The starting design is an antibody Fv set against a bacterial DUF7508 domain-containing protein. Nothing here is measured by experiment: every structure and binding effect is a computational prediction. Residues are numbered sequentially along each chain.

Target: MGKMSKKLRATDSNVEKVPNTSGVYILNRGDKSKYVGSAGAGNLQNRIEQQLDEKRGITSFQYRKTGSEKEARALEKKYRDRINPEQKRI

Starting design: VH: QVQLVQSGAEVKKPGSSVKVSCKASGYKFTAHSINWVRQAPGQGLEWMGRVQTGSGNADYAEKFKKRVTITADKSTSTAYMELSSLRSEDTAVYYCARIDPGISGFAYWGQGTLVTVSS VL: EIVLTQSPDFQSVTPKEKVTITCSANSAVENIYWYQQKPDQSPKLWVHGTSNLESGVPSRFSGSGSGTDFTLTINSLEAEDAATYYCHHYDSSLDTFGGGTKVEIK

The two are predicted to dock like this:
């Protein structure tokens, strides 16, 4: 069972260090907003990479690798509910 | 070492089209969108649009939306901007540019491509 | 759509004097970016996130502001600072530039 990583600056160098496994991630736009997502096996690094390009203004990110996509999606819901209780989960 | 190298200057007739290329190197091409910005002689910078190089999705400034197509070729790490129905007002230097993650400003620029539209 | 209005369009300033360039948005924006451009060159990112100087930018430059009003300041103008300066904003899908401010040495 892994832990959520410390905050990493949103740089290519830090993205390259992310294992390309299944997992969950948190994206931070300064201190004001956080986004939660997940990726299936082989896709964690690629998904974070795509999100940093798509969302713009993300200053840091965190990740937690998981043993399966099912675990990643369960953790995604857990983190999303805790961070953004007002937002509708999908 | 991020580099954006653009195709050479072009002279075009009104009513024709131009397609400018932007070859990227030194990074993972599909990780970063390519933006296009033009500058008419003596004038300011004007954002035209961008392509998400991984998905092919593009966004366009309203002014250019009907005449511009921005694409990416993953196999050659090259983005393209095609502007059709050229007019003399389209005479400008056309730049490609890329953001740096986390800072979100245009940190990398191509050298520019002069397109001259004259009869 | 955000519109950025820069002021002034042009400044001719004695060396060592202070230069102030303003960028006003038609509605509140979170951040502004600044670019320096010299003749026949590509623009260079100069300031990101309103106040963060890019590597190699001299400390005589500073950026500030919030809401609708932002400034780029050169505390003591040097000859190499003669250039045109642009502000820039983005939202989720669109990028916008100000009209530019040309700074010359008097």
């Amino acid at each position: 069972m892994g832990k959520m990583s410390k905050k990493l600056r949103a740089t290519d160098s830090n993205v390259e260090k992310v294992p390309n496994t299944s997992g969950v991630y948190i994206l931070n736009r300064g201190d004001k907003s956080k986004y939660v997502g997940s990726a299936g096996a082989g896709n964690l690094q690629n998904r974070i990479e795509q999100q940093l390009d798509e969302k713009r203004g993300i200053t840091s990110f965190q990740y937690r690798k998981t043993g399966s996509e099912k675990e990643a999606r369960a953790l995604e819901k857990k983190y999303r509910d805790r961070i953004n209780p007002e937002q509708k989960r999908i | 070492q991020v580099q954006l190298v653009q195709s050479g200057a072009e002279v075009k007739k009104p009513g024709s089209s131009v397609k400018v290329s932007c070859k990227a190197s030194g990074y993972k091409f599909t990780a970063h969108s390519i933006n296009w910005v033009r500058q008419a002689p003596g004038q300011g910078l004007e954002w035209m649009g961008r392509v998400q190089t991984g998905s092919g999705n593009a966004d366009y400034a309203e002014k250019f939306k009907k005449r511009v197509t921005i694409t990416a070729d993953k196999s050659t790490s090259t983005a393209y901007m095609e502007l059709s129905s050229l007019r003399s007002e389209d005479t400008a230097v056309y730049y490609c540019a890329r953001i740096d993650p986390g800072i979100s400003g245009f940190a990398y620029w191509g050298q520019g491509t002069l397109v001259t539209v004259s009869s | 759509e955000i519109v950025l209005t820069q002021s002034p369009d042009f400044q001719s300033v004695t060396p060592k004097e202070k230069v102030t360039i303003t960028c006003s948005a038609n509605s509140a924006v979170e951040n502004i970016y600044w670019y320096q451009q010299k003749p026949d060159q590509s623009p260079k990112l100069w300031v990101h996130g309103t106040s963060n100087l890019e590597s190699g930018v001299p400390s005589r430059f500073s950026g500030s502001g919030s809401g609708t009003d932002f400034t780029l300041t050169i505390n003591s103008l040097e000859a190499e600072d003669a250039a045109t300066y642009y502000c820039h904003h983005y939202d989720s899908s669109l990028d916008t530039f100000g009209g530019g401010t040309k700074v010359e040495i008097k």

Heavy-chain CDR-H1 meets an acidic, largely helical surface: K28 forms a salt bridge with target E49, A31 rests against that glutamate, and H32 and S33 hydrogen-bond to target D12 and D53, respectively. Nearby, the target's loop residue R56 is held by heavy-chain I99 and S104 and light-chain Y90 and D95. Each mutant is compared with the reference, the best design so far.

Problem: Is the heavy-chain A31->L mutant predicted to bind more tightly than the reference?

Solution: No; predicted binding is weaker. Leucine keeps alanine's contact with target E49 and reaches D12, but heavy-chain S104 loses its backbone hydrogen bond to target R56. A greasy side chain probably suits these carboxylates poorly.

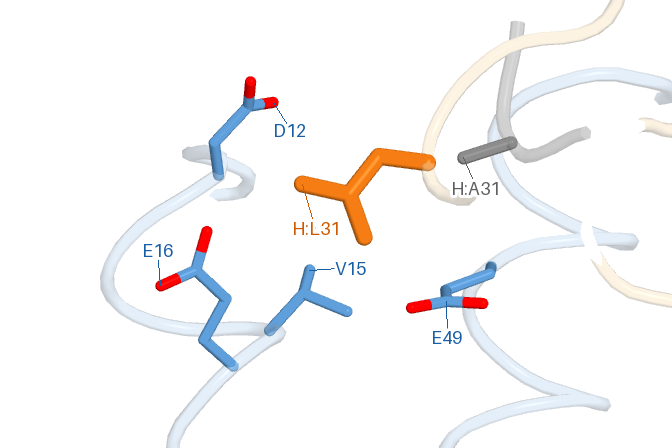
Heavy-chain A31->L near target D12 and E49, with the old side chain gray, the new one orange and target residues blue. In every panel, a dashed line is a polar contact in that particular model; the description keeps to bonds found in a majority of the models.

Problem: What verdict would you give heavy-chain H32->T plus F106->W?

Solution: Strongly unfavourable; predicted binding drops sharply. In the reference, H32 hydrogen-bonds to target D12 and F106, in CDR-H3, grazes target R56. The mutant has no reliable docking position, so neither swap can be singled out.

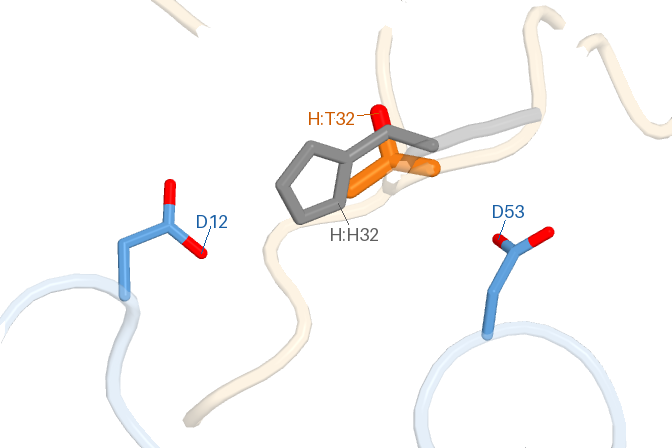
Heavy-chain H32->T laid onto the earlier pose, beside target D12 and D53.

Problem: Does heavy-chain A31->N reduce predicted affinity?

Solution: No, it seems to increase, and this mutant becomes the reference. Where alanine only touches target E49, asparagine packs against and hydrogen-bonds to N46, E49 and Q50. Its amide both donates and accepts hydrogen bonds, which likely suits this polar helix. Heavy-chain H32 switches from target D12 to E49, and heavy-chain K28 gives up its salt bridge.

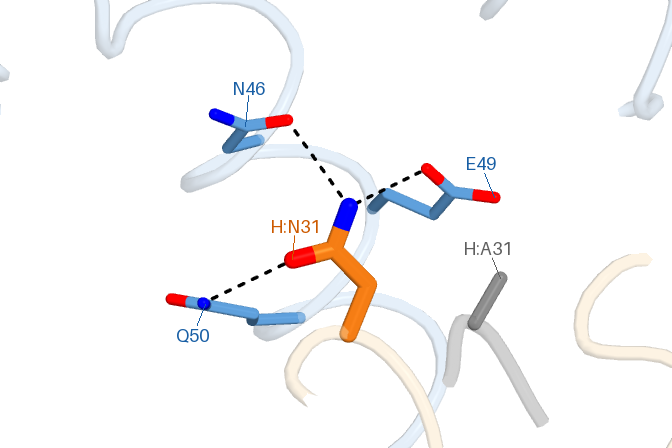
Heavy-chain A31->N with target N46, E49 and Q50.

Problem: Is heavy-chain I99->Y expected to tighten binding?

Solution: No; predicted binding is far weaker. This CDR-H3 isoleucine lies against target D53 and R56. Tyrosine keeps R56 and hydrogen-bonds to the target G57 backbone, but the binder shifts and heavy-chain N31 loses its bonds to target N46 and E49. The ring seems too bulky for this spot.

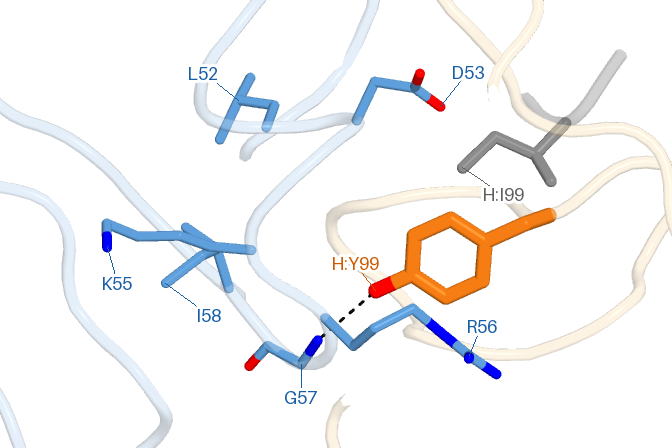
Heavy-chain I99->Y among target D53, R56 and G57.

Problem: How would you judge heavy-chain T30->S?

Solution: Neutral; predicted binding is flat, and T30 stays. A backbone hydrogen bond from this CDR-H1 position to target Q50 fades to a faint touch, while heavy-chain R98 gains a salt bridge with target D12. Threonine's methyl group appears to matter little.

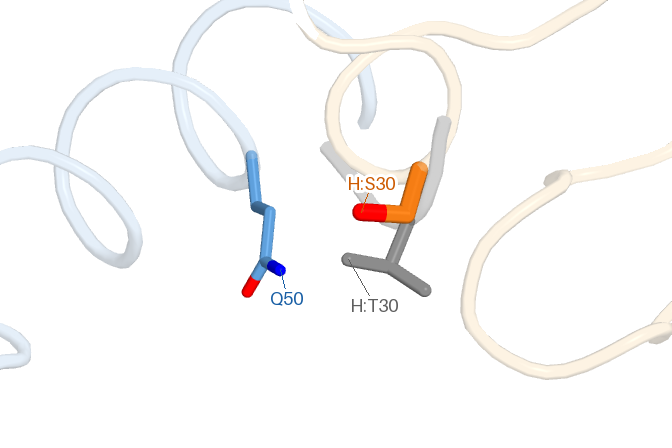
Heavy-chain T30->S beside target Q50.

Problem: Do heavy-chain Q52->Y and light-chain D95->E together lower predicted affinity?

Solution: Yes, it seems to decrease. Tyrosine, in CDR-H2, leans on target E54 as glutamine does, and glutamate, in CDR-L3, preserves the salt bridge with target R56. Elsewhere, heavy-chain N31 loses its hydrogen bonds to target N46 and E49. That may be the cost, though neither swap is isolated.

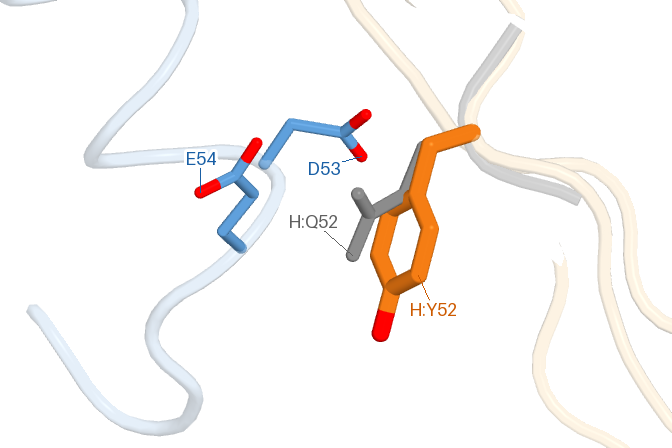
Heavy-chain Q52->Y near target D53 and E54, with the old binder laid onto the new pose.

Problem: Is the mutant with heavy-chain D100->K and light-chain D95->E predicted to bind more tightly?

Solution: Yes, it is, and both swaps enter the reference. D100, in CDR-H3, sits close to target D12, a like charge; lysine makes no lasting contact but plausibly removes the repulsion. The longer E95 keeps the salt bridge with target R56, and light-chain Y90 gains a hydrogen bond to the target G57 backbone. The credit belongs to the pair.

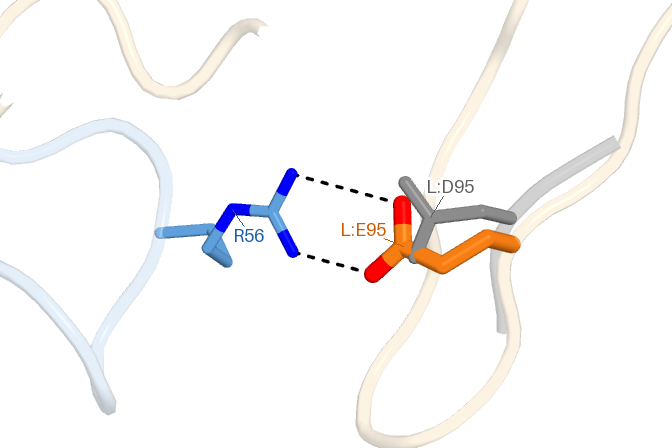
Light-chain D95->E with target R56.

Problem: What is your verdict on heavy-chain K28->T with light-chain E95->D?

Solution: Unfavourable; computed binding goes down. K28 now hydrogen-bonds to target Q45 and N46, whereas the shorter threonine only brushes N46 and E49. Aspartate still pairs with target R56. Lost reach at either position could be responsible.

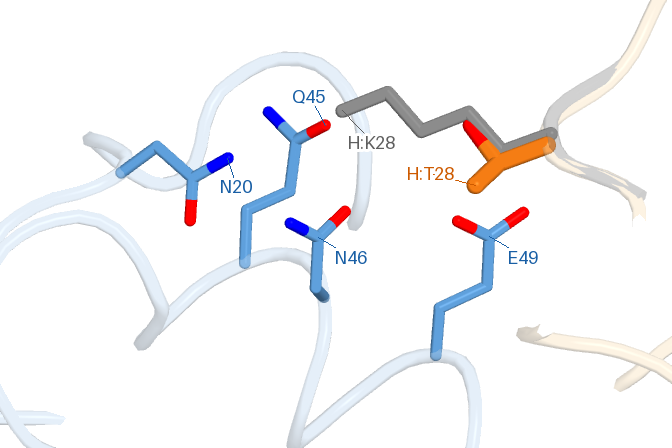
Heavy-chain K28->T near target Q45, N46 and E49.

Problem: Does light-chain Y90->M reduce predicted affinity?

Solution: Yes, it seems to decrease. Methionine, in CDR-L3, still lies against target R56 but cannot make tyrosine's hydrogen bond to target G57. Heavy-chain S104 also loses its packing and backbone bond to R56, so the cost may come from a wider loosening around the arginine.

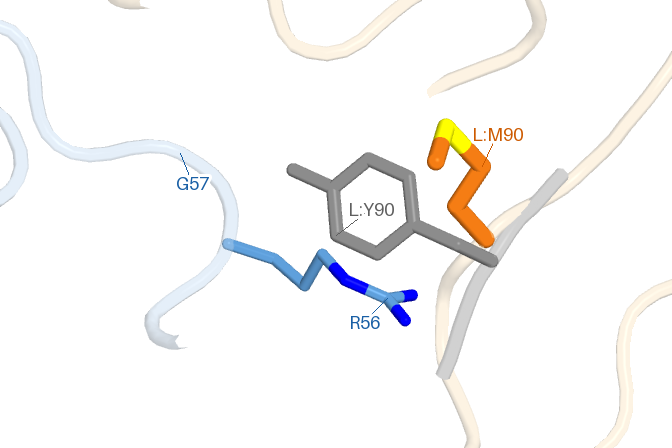
Light-chain Y90->M with target R56 and G57.

Problem: Is light-chain Y90->E modelled to bind more tightly than the reference?

Solution: No, predicted binding is essentially unchanged, and Y90 stays. Glutamate also gives up the bond to target G57 while resting against R56, so that bond looks dispensable. Unlike methionine, it leaves heavy-chain S104's contacts intact, and its charge may suit the arginine, although no salt bridge appears.

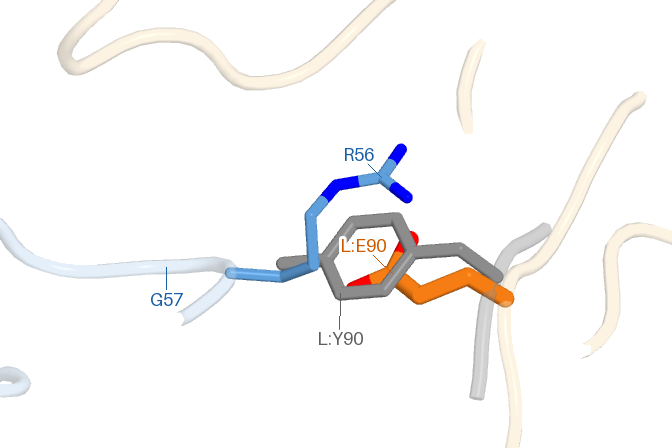
Light-chain Y90->E with target R56 and G57.

Problem: How would you rate heavy-chain N31->A plus H32->R?

Solution: Strongly unfavourable; predicted binding falls steeply. Alanine retains only packing on target E49. Arginine trades histidine's contacts with E49 for a bond to that residue's backbone and a salt bridge with target D12. Heavy-chain K28 and R98 gain salt bridges too, yet these apparently cannot replace the lost asparagine network.

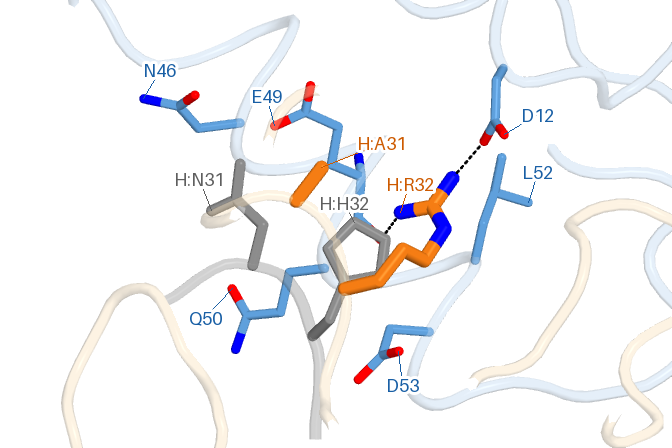
Heavy-chain N31->A and H32->R with target D12, N46, E49 and Q50.

Problem: Do heavy-chain N31->G and H32->R lower expected affinity?

Solution: Yes, it seems to decrease greatly. Glycine has no side chain to hydrogen-bond with and only skims target E49, Q50 and D53, while arginine again pairs with target D12. Because both this mutant and the previous one carry R32, the arginine may share the blame.

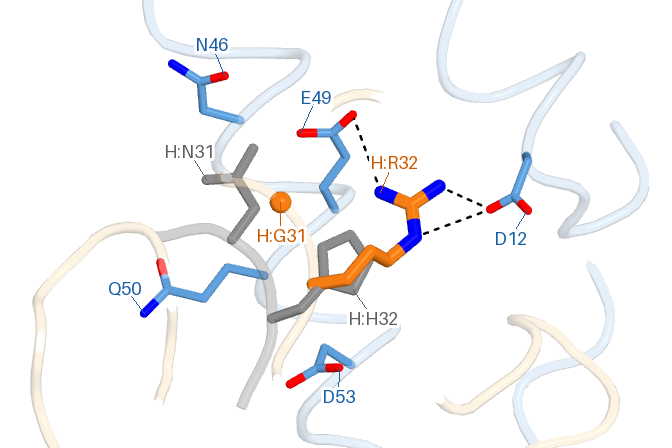
Heavy-chain N31->G and H32->R with target D12, N46, E49 and Q50.

Problem: Is heavy-chain N31->Q predicted to strengthen binding?

Solution: No; predicted binding is far weaker. Glutamine offers the same amide one methylene farther out. It hydrogen-bonds to target E16 and E49 but abandons N46 and Q50. This lone swap suggests that the site needs the right length as well as polarity.

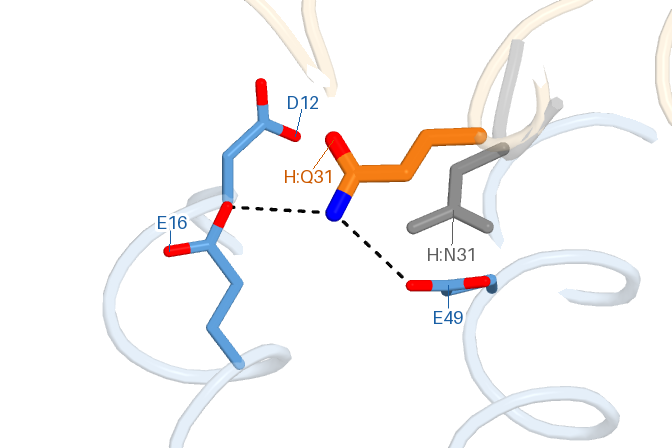
Heavy-chain N31->Q near target E16 and E49, with the old binder laid onto the new pose.

Problem: What verdict would you give heavy-chain P101->I?

Solution: Favourable; predicted binding goes up, and the swap joins the reference. Proline, in CDR-H3, packs only against target L52. Isoleucine keeps that contact and extends to target T11, D12 and D53. Its branched side chain probably fills the space beside the leucine more completely.

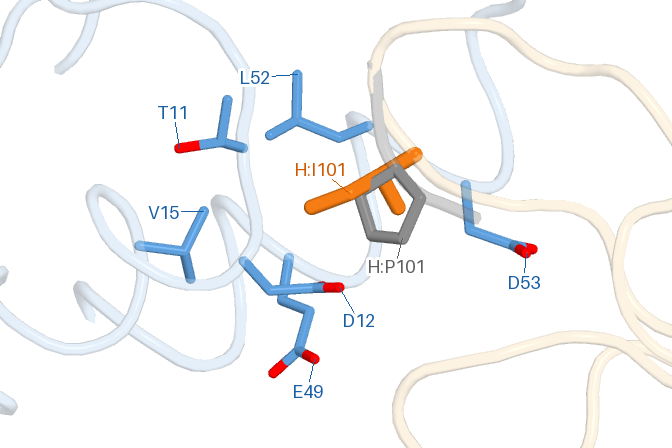
Heavy-chain P101->I among target T11, D12, L52 and D53.

Problem: Does light-chain E54->Q reduce predicted affinity?

Solution: No, it seems steady, and the swap is not kept. Neither side chain at this CDR-L2 position makes lasting contact with the target, which likely explains why removing the charge matters little.

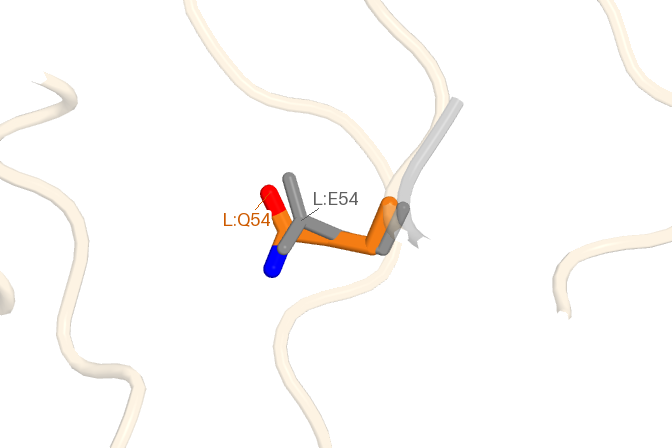
Light-chain E54->Q, with no target residue close enough to draw.

Problem: Is the mutant with heavy-chain T30->S and light-chain Y90->W expected to bind more tightly?

Solution: No, predicted binding is essentially unchanged, and the reference stands. Serine, like threonine here, only grazes target Q50. Tryptophan stays against target R56 and replaces the hydrogen bond to G57 with packing, apparently an even trade.

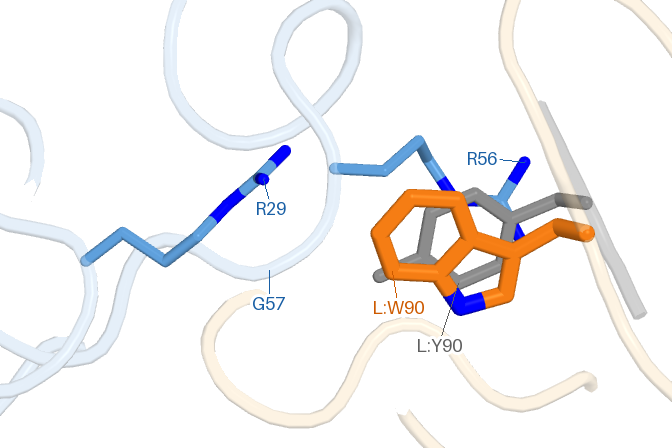
Light-chain Y90->W near target R56 and G57.

Problem: How would you judge heavy-chain K28->T alone?

Solution: Neutral; predicted binding is flat, and K28 stays. Threonine loses lysine's hydrogen bonds to target Q45 and N46 and makes no stable contact, so those bonds seem to add little. This points to light-chain E95->D as the cost in the earlier pairing, although the reference has since gained heavy-chain I101.

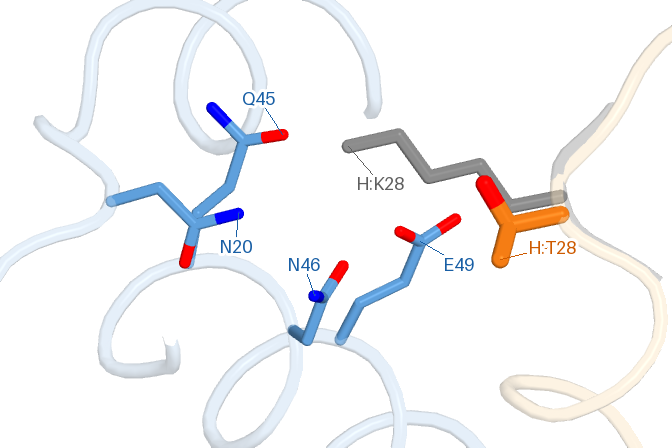
Heavy-chain K28->T near target Q45 and N46.

The best design carries heavy-chain A31->N, D100->K and P101->I with light-chain D95->E. Its interface is modelled with confidence, and it is predicted to bind far better than the starting design.

Final design: VH: QVQLVQSGAEVKKPGSSVKVSCKASGYKFTNHSINWVRQAPGQGLEWMGRVQTGSGNADYAEKFKKRVTITADKSTSTAYMELSSLRSEDTAVYYCARIKIGISGFAYWGQGTLVTVSS VL: EIVLTQSPDFQSVTPKEKVTITCSANSAVENIYWYQQKPDQSPKLWVHGTSNLESGVPSRFSGSGSGTDFTLTINSLEAEDAATYYCHHYDSSLETFGGGTKVEIK

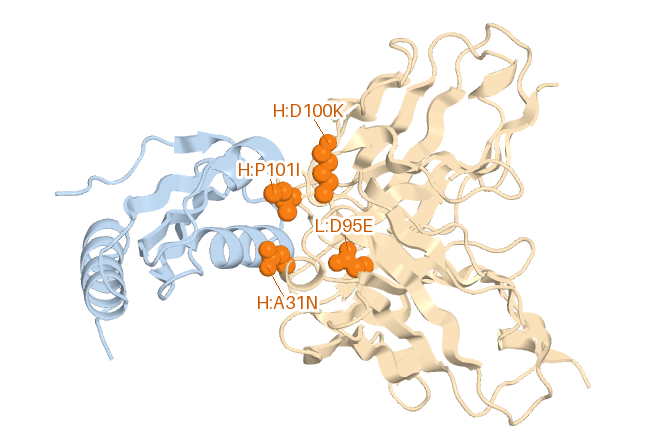
The final complex, with the target pale blue, the binder pale orange and side chains that differ from the start as orange spheres.

Against the target helix bearing N46, E49 and Q50, the predictions favour a short amide at heavy-chain 31: asparagine outperforms alanine, while leucine and glutamine do poorly. Beside it, heavy-chain H32 bonds to target E49 and S33 to target D53. In heavy-chain CDR-H3, they favour isoleucine at 99, against target D53 and R56, and at 101, against target L52 and its neighbours. Lysine at heavy-chain 100, in place of an acid near target D12, is favoured together with glutamate at light-chain 95, which pairs with target R56. Heavy-chain S104 and light-chain Y90 complete the hold on that arginine, with glutamate or tryptophan also tolerated at 90. Heavy-chain 28 and 30 and light-chain 54 appear forgiving.

The predictions argue against a bulky ring at heavy-chain 99, methionine at light-chain 90, and any swap that pulls heavy-chain N31 from its partners, even one that brings new salt bridges.